# Nanobody substitutions against a STAS domain-containing protein

The target is a STAS domain-containing protein from Planctomycetaceae: MIDLAEGWSLTVDEGPEWLFFRLSQVSDEHELEPELAKVVWRHAEQRGRKRLVFELDHHTLLSSYLIGQLVLLHKRAEIEGGVFRLCDFAEYAHQALARMGMASRFPNYRNREDAVMGHLPQTRV

The starting nanobody, numbered sequentially along its chain, is: EVQLQASGGGFVQPGGSLRLSCAASGATSDRDPTGWFRQAPGKEREFVSAIEVGRRVTHYYADSVKGRFTISRDNSKNTVYLQMNSLRAEDTATYYCAWAKLDSSPGGKLYWGQGTQVTVSS

Co-folded model of the target and the binder:
Amino acid sequence: MIDLAEGWSLTVDEGPEWLFFRLSQVSDEHELEPELAKVVWRHAEQRGRKRLVFELDHHTLLSSYLIGQLVLLHKRAEIEGGVFRLCDFAEYAHQALARMGMASRFPNYRNREDAVMGHLPQTRV
Amino acid sequence: EVQLQASGGGFVQPGGSLRLSCAASGATSDRDPTGWFRQAPGKEREFVSAIEVGRRVTHYYADSVKGRFTISRDNSKNTVYLQMNSLRAEDTATYYCAWAKLDSSPGGKLYWGQGTQVTVSS
């Protein structure tokens, strides 16, 4: 469990090489947007990890602010020679990424195992 | 580039056991996630199991195979094994070993073996 802004819950599961984060909105009312990218990256640095998988609870709205935070995390992982991947996003959330032209940068992996392996079942190119 | 040779498939009765092997050659790393996927006719290829070596060995299993399948790896032979016990008809599929070369690309680099057929039938 990681401290974030009021109304938000961020959990982390640790593997030897990967960290698995899950973000949930625990209150329908929130006045502050979470500093998600800063908090997640700080935890990764403290644990010596650069391979990250991120999940969004299916009841949590994916705002344009949060999408910006995901972009920051992706860019930081790229700079550090790591990996930042999304899995188990609800269809409406992934469509929000698509509307911003981000779907190819953030494919929606089915689950954590597929994200670790880099496997996209519906990609047939 | 990584080249993979999978073997060990065959025909078994329900409840039986098989052991699959996947030998890798080429530009491999001991830390690459490696494992097995399977594909039945008309279905999408699905994750079965993977092994990852870091500070500790981590094993991943699809829910449908937990408790029945065991993945292991012999780094000295660059080979990954899948021990399949208590086999069921729904385990019938072509099994593919996979080797994941990690990079920053959204889809990564995933290398596949040719596949080995596993058929579970009375």

All structures and effects on binding described here are computed, not measured.

## Mutant 1: R55L

Q: The binder's Arg55, in CDR2, only grazes the target's Pro16 and Glu17. What happens when it becomes leucine?

A: Predicted binding is essentially unchanged, and the starting design remains the running best. Leu55 just brushes Pro16. The arginine probably contributes too little here for the loss of its charge to matter.

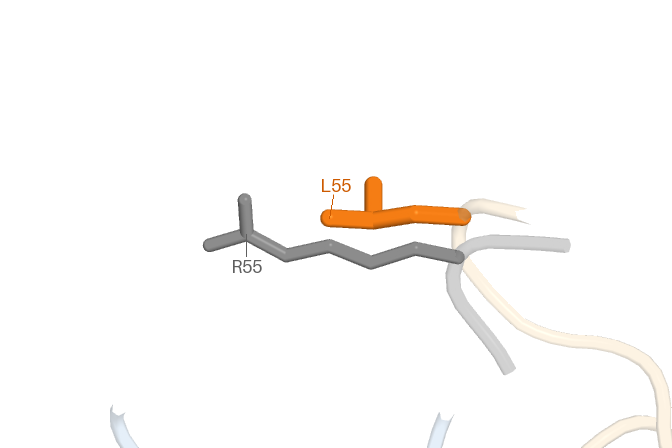
Close-up of R55L, with the old side chain gray and the new one orange; target residues, blue in these close-ups, are too distant to be drawn here. Only one of the repeated predictions is pictured each time, with dashes for its possible hydrogen bonds; the discussion ignores those that don't recur across predictions.

## Mutant 2: E52L

Q: Glu52, in the binder's CDR2, rests against the target's Glu17, hydrogen-bonds to Trp18 and forms a salt bridge with Arg51. How does leucine fare in its place?

A: The mutant comes out far behind in the prediction and is dropped. It cannot be placed reliably on the target, so its contacts are unknown. Leucine is similar in size but can neither accept a hydrogen bond nor pair with a charge, which suggests that this site needs polar chemistry.

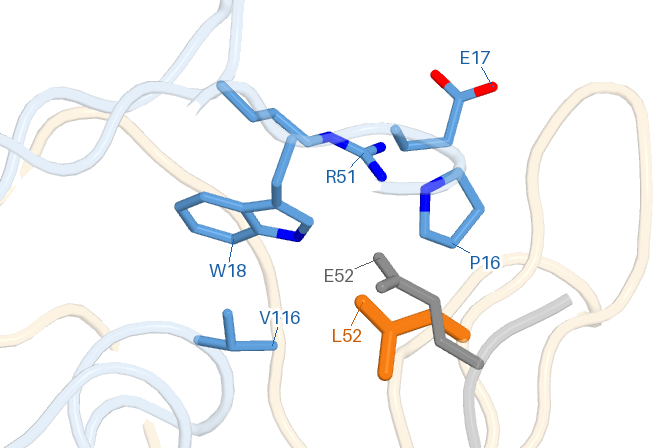
E52L with target residues Pro16, Glu17, Trp18, Arg51 and Val116.

## Mutant 3: P106Y

Q: The binder's Pro106, in CDR3, lies against the target's Arg105 and Pro107, and its backbone hydrogen-bonds to Tyr109. What does a tyrosine do here?

A: It is predicted to impair binding, so proline stays. Tyr106 makes no consistent contact with the target. Its large ring may not fit where the compact proline sits.

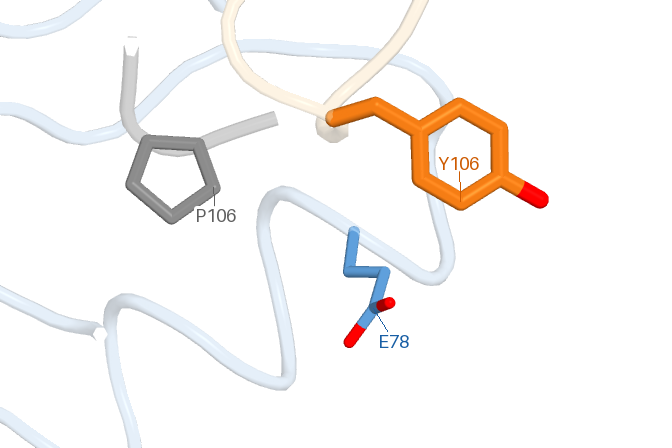
P106Y with target Glu78, the old binder overlaid on the new pose.

## Mutant 4: L102G

Q: Leu102, in the binder's CDR3, leans on the target's Trp18 and Arg51. What follows from replacing it with glycine?

A: The predicted effect is strongly negative, and leucine is retained. No dependable bound arrangement emerges. Leucine can cover both the tryptophan ring and the hydrocarbon part of the arginine; glycine likely leaves that surface bare and may also loosen the loop.

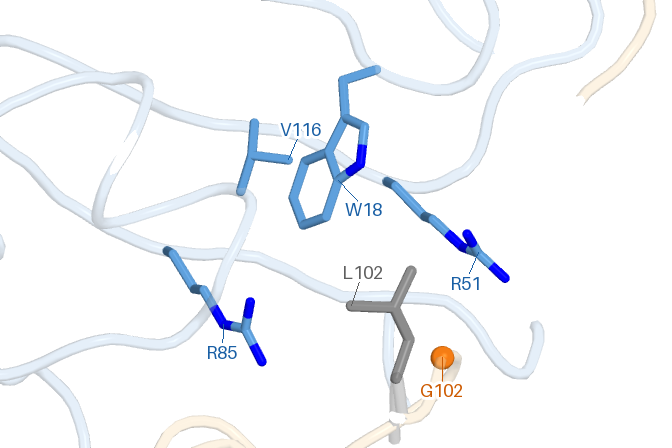
L102G with target residues Trp18, Arg51, Arg85 and Val116.

## Mutant 5: A100S

Q: The binder's Ala100, in CDR3, touches the target's helical Met117. How does adding a hydroxyl, by substituting serine, affect the design?

A: The mutant is a better predicted binder and becomes the running best. Ser100 keeps the contact with Met117 and adds a hydrogen bond to its backbone, while the binder's Leu110 now also reaches that methionine. Serine seems small enough to fit while supplying a polar partner for the target's main chain.

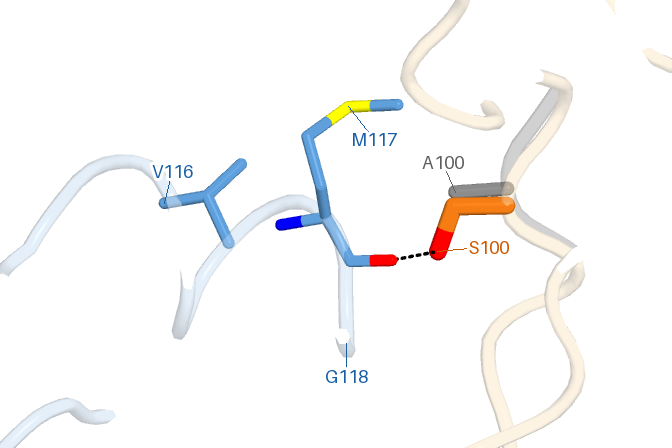
A100S with target residues Val116, Met117 and Gly118.

## Mutant 6: R55T

Q: In the running best, the binder's Arg55 makes a backbone hydrogen bond to the target's Glu17 and sits near the like-charged Arg49. What is the effect of threonine?

A: The two come out about level in the prediction, so arginine stays. Thr55 preserves the hydrogen bond, which needs no particular side chain. Removing the repulsion brings no evident benefit, perhaps because a flexible arginine can already turn away.

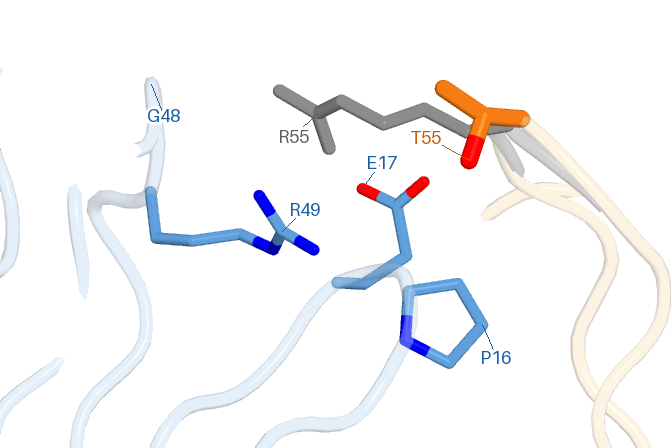
R55T with target residues Pro16, Glu17, Gly48 and Arg49.

## Mutant 7: T58L/L102E

Q: The binder's Thr58, in CDR2, contacts the target's Pro16, and its Leu102 contacts Trp18 and Arg51. What if these become leucine and glutamate, respectively?

A: The pair is predicted to impair binding severely and is discarded. The modelled pose is too uncertain to read. Glutamate could in principle pair with Arg51, but it would cover Trp18 poorly, and the larger Leu58 might crowd Pro16. Either substitution, or both, could be responsible.

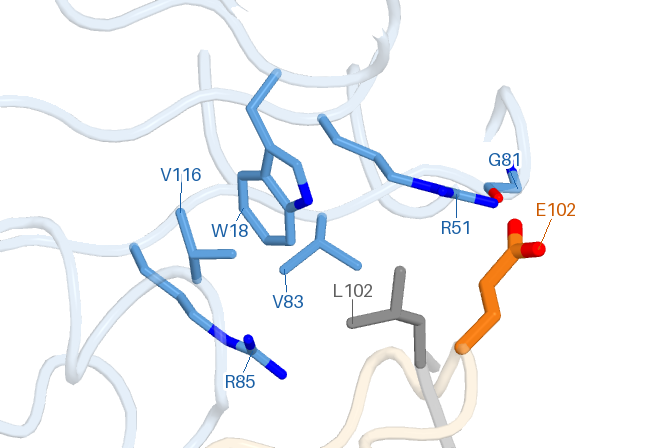
L102E with nearby target residues, including Trp18, Arg51, Val83 and Arg85.

## Mutant 8: R55K/L110S

Q: The binder's Arg55 is backbone-bonded to the target's Glu17 near Arg49, while Leu110, in CDR3, nestles against the target's Met117 and His119. How do lysine at 55 and serine at 110 perform together?

A: This is a much poorer predicted binder, and neither substitution is kept. Lys55 only skims Glu17, and Ser110 trades nonpolar contact for hydrogen bonds to the backbone of the target's Met117 and Gly118. The binder's Arg45 picks up His119, but Arg56 leaves the target's Pro16 and Pro106 loses its bond to Tyr109. Since position 55 tolerates other residues, the missing leucine is the likelier cause, although this mutant does not separate the two.

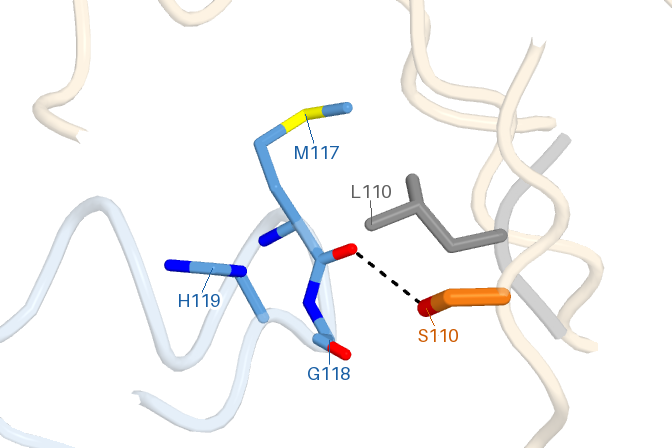
L110S with target residues Met117, Gly118 and His119.

## Mutant 9: S100F

Q: The binder's Ser100 touches the target's Met117 and hydrogen-bonds to its backbone. What does phenylalanine do at this position?

A: In the prediction it falls far behind, leaving serine in place. No trustworthy pose is found. Aromatic rings often pair well with methionine, but a site that accepts alanine and serine probably lacks room for one.

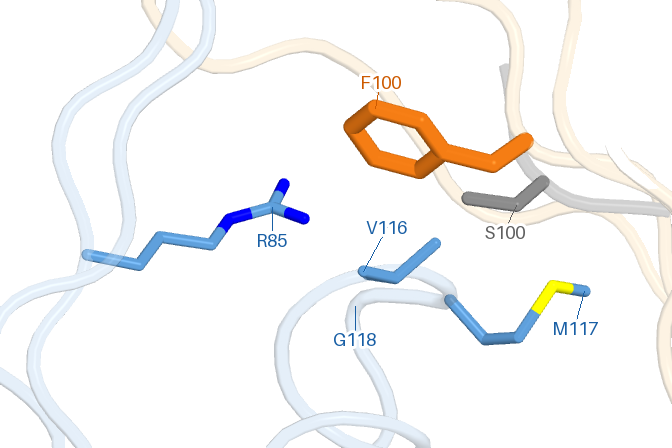
S100F with target residues Arg85, Val116, Met117 and Gly118.

## Mutant 10: R56G/S100A

Q: Arg56, in the binder's CDR2, rests on the target's Pro16, and Ser100 both touches and hydrogen-bonds to Met117. What happens with glycine at 56 and alanine restored at 100?

A: The predicted effect is positive, making this the new running best. Gly56 is only marginally in contact with Pro16. Ala100 still meets Met117, though the hydrogen bond is gone and the binder's Leu110 loses its contact with that methionine.

These lost contacts do not explain the gain. However, the mutant differs from the start only by R56G and beats a design that itself beats the start, which points to the glycine. It may ease the CDR2 turn or relieve crowding.

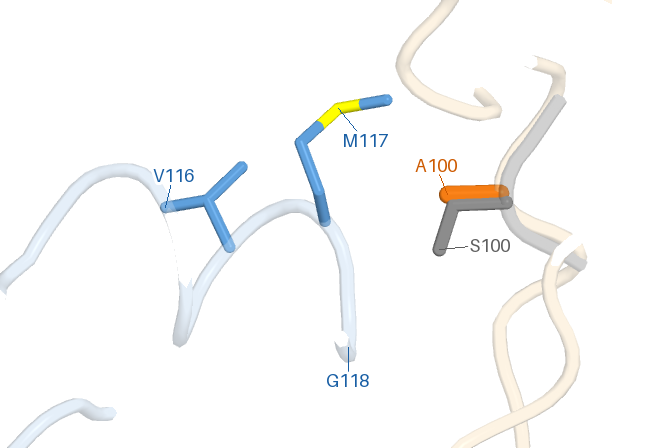
S100A with target residues Val116, Met117 and Gly118.

## Mutant 11: E52L

Q: With Gly56 in place, the binder's Glu52 still touches the target's Glu17, hydrogen-bonds to Trp18 and pairs with Arg51. How does leucine fare in this background?

A: It is predicted to impair binding greatly, and glutamate stays. Once more the binder has no reliable placement. The same result in two backgrounds strengthens the inference that position 52 needs a polar group.

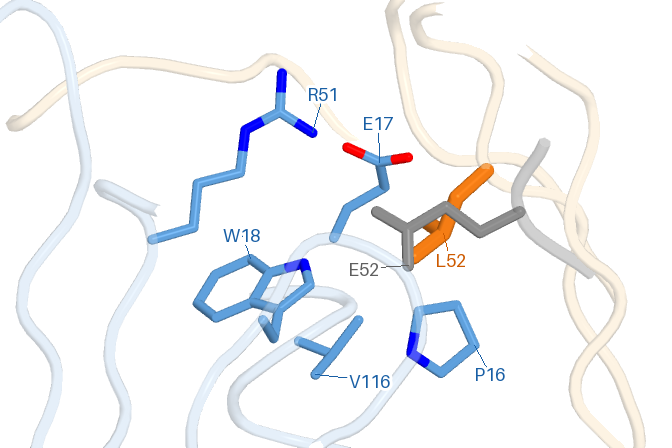
E52L with target residues Pro16, Glu17, Trp18, Arg51 and Val116.

## Mutant 12: S104N

Q: Ser104, in the binder's CDR3, sits against the target's helical Glu78. What comes of changing it to asparagine?

A: The mutant comes out behind in the prediction and is set aside. Asn104 hydrogen-bonds to the target's His74, Glu78 and the backbone of Phe84, and presses against His74 and Val83. The binder also gains contacts from Tyr60 to Glu113, Leu102 to Val83 and the Asp103 backbone to Arg85.

Meanwhile, the binder's Leu102 leaves Trp18, and Pro106 loses its bond to Tyr109. Asparagine may pull CDR3 into a position where the new contacts cannot make up for the hold on Trp18.

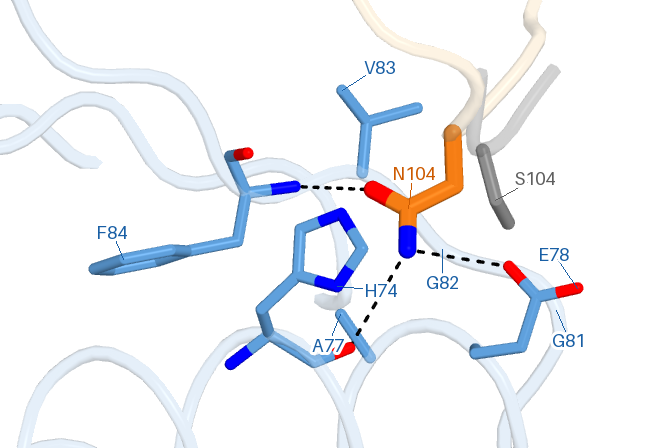
S104N with nearby target residues, including His74, Glu78, Val83 and Phe84.

## Mutant 13: L110G

Q: In the running best, the binder's Leu110 lies against the target's His119. What is the effect of glycine here?

A: The result is a far poorer predicted binder, so leucine is kept. Gly110 merely grazes the target's Met117 and Gly118. The binder's Arg45 gains contacts with the target's Arg110 and His119, but Arg55 loses polar links to Pro16 and Glu17, and Tyr60 leaves Val116. Such widespread changes suggest that the leucine helps seat the whole nanobody, consistent with the earlier mutant containing L110S.

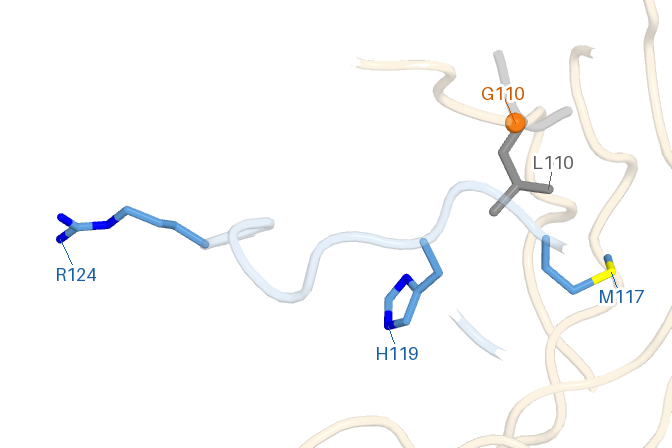
L110G with target residues Met117, His119 and Arg124.

## Mutant 14: D103F/G107S

Q: In the binder's CDR3, Asp103 lightly brushes the target's Gly82, Val83 and Arg85, and Gly107 does the same to Pro107, Tyr109, Gly118 and Leu120. How do phenylalanine at 103 and serine at 107 fare?

A: Their joint predicted effect is negative, and both are dropped. Phe103 only skirts the target's Arg51 and Gly81, and Ser107 its Arg85, Tyr109 and Gly118, while the binder's Tyr60 gains contact with Glu113. These contacts give no clear explanation. An exposed aromatic ring or the loss of glycine's flexibility could each be costly.

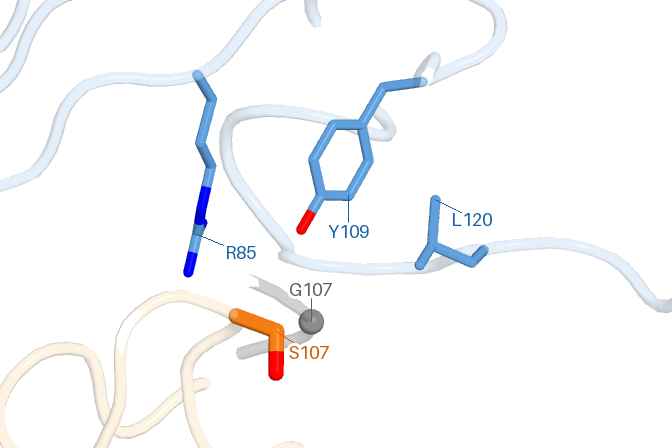
G107S with target residues Arg85, Tyr109 and Leu120.

## Mutant 15: T58A

Q: The binder's Thr58 rests against the target's Pro16. What happens when it is shortened to alanine?

A: The substitution is predicted to improve binding and joins R56G in the running best. Ala58 still contacts Pro16, so a methyl group seems sufficient and may let CDR2 settle more comfortably. The binder's Glu52 loses its salt bridge with the target's Arg51, hinting that its hydrogen bond to Trp18 is the more important interaction.

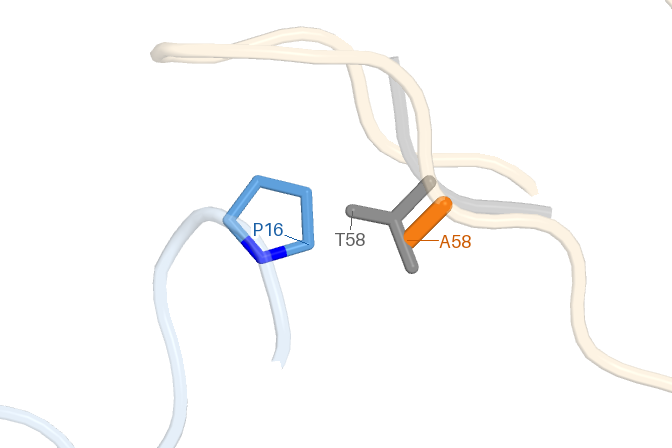
T58A with target Pro16.

## Mutant 16: T34A/S104A

Q: Thr34, in the binder's CDR1, is just within reach of the target's Met117, and Ser104 touches Glu78. What does alanine at both positions do?

A: The predicted effect is about neutral, and the running best stands. Ala34 remains marginal, Ala104 has no persistent partner, and the binder's Pro106 loses its contacts with the target's Arg105, Pro107 and Tyr109. This stretch of CDR3 may contribute little, though opposing effects of the two substitutions cannot be excluded.

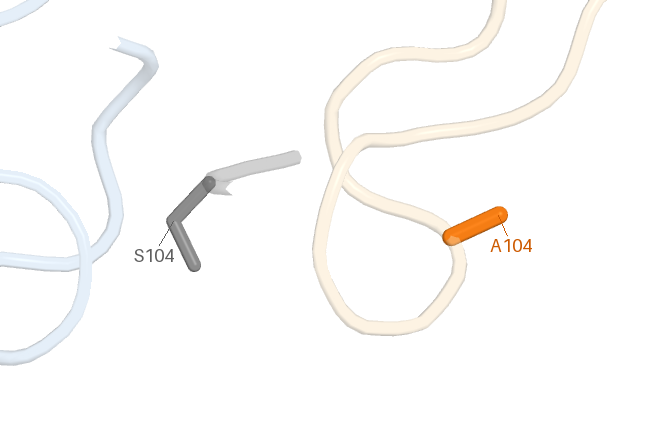
S104A with the old binder overlaid on the new pose and no target residue near enough to draw.

## Mutant 17: P106D

Q: The binder's Pro106 contacts the target's Arg105 and Pro107, with a backbone hydrogen bond to Tyr109. How does aspartate compare?

A: The prediction shows no appreciable difference, so proline remains. Asp106 has no lasting target contact, but the backbone of the binder's Gly107 gains a hydrogen bond to the target's Arg85. Tyrosine also lacks contact here yet is a poorer predicted binder, albeit in an earlier background. The loop may therefore accommodate a small polar residue more easily than a bulky ring.

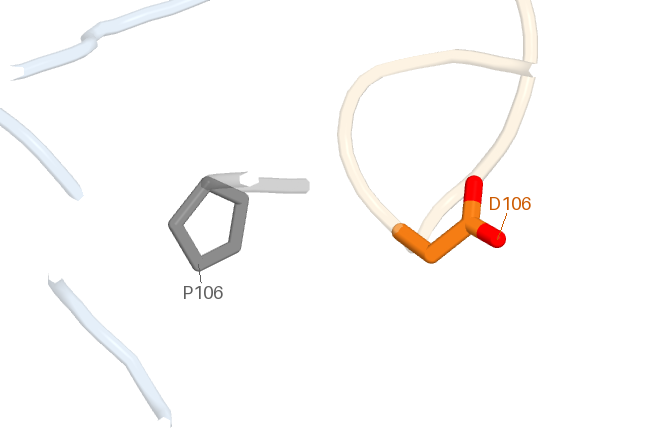
P106D with the old binder overlaid on the new pose and no target residue near enough to draw.

## The resulting design

The best design overall carries R56G/T58A. It comes out far ahead of the start in the prediction, with a confidently modelled interface.

Its sequence is: EVQLQASGGGFVQPGGSLRLSCAASGATSDRDPTGWFRQAPGKEREFVSAIEVGRGVAHYYADSVKGRFTISRDNSKNTVYLQMNSLRAEDTATYYCAWAKLDSSPGGKLYWGQGTQVTVSS

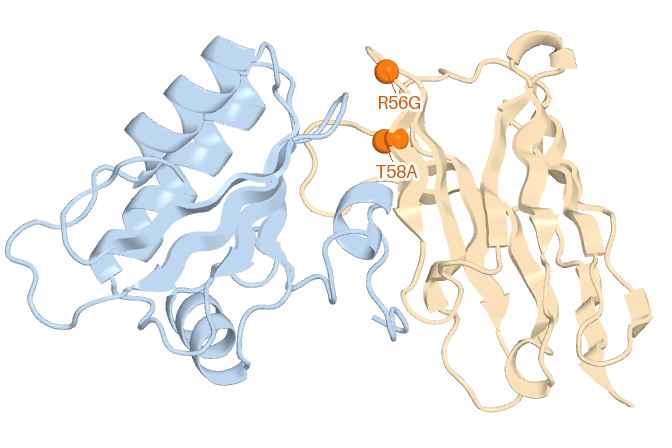
The final complex, with the target pale blue, the binder pale orange and side chains that differ from the start as orange spheres.

## What this target wants from a binder

The predictions favor nonpolar cover for two target patches. Binder Leu102 covers Trp18 and Arg51, while binder Leu110 covers Met117 and His119. The binder's Pro33, Phe37, Phe47, Tyr60 and Trp112 extend the latter contact along the target's Glu113 to His119 stretch, and Glu44 pairs with the target's Arg110, though none of these binder positions is varied here.

The predictions also favor glutamate at binder position 52, hydrogen-bonded to the target's Trp18, and small residues in close quarters: Gly56 and Ala58 beside Pro16, and alanine or serine at 100 against Met117. Serine comes out ahead with Arg56 but is untested with Gly56. Binder position 55 appears tolerant.

The predictions argue against leucine at binder position 52, glycine at 102 or 110, aromatic bulk at 100 or 106, and asparagine at 104. Added hydrogen bonds are not expected to help when they come at the expense of the main nonpolar contacts.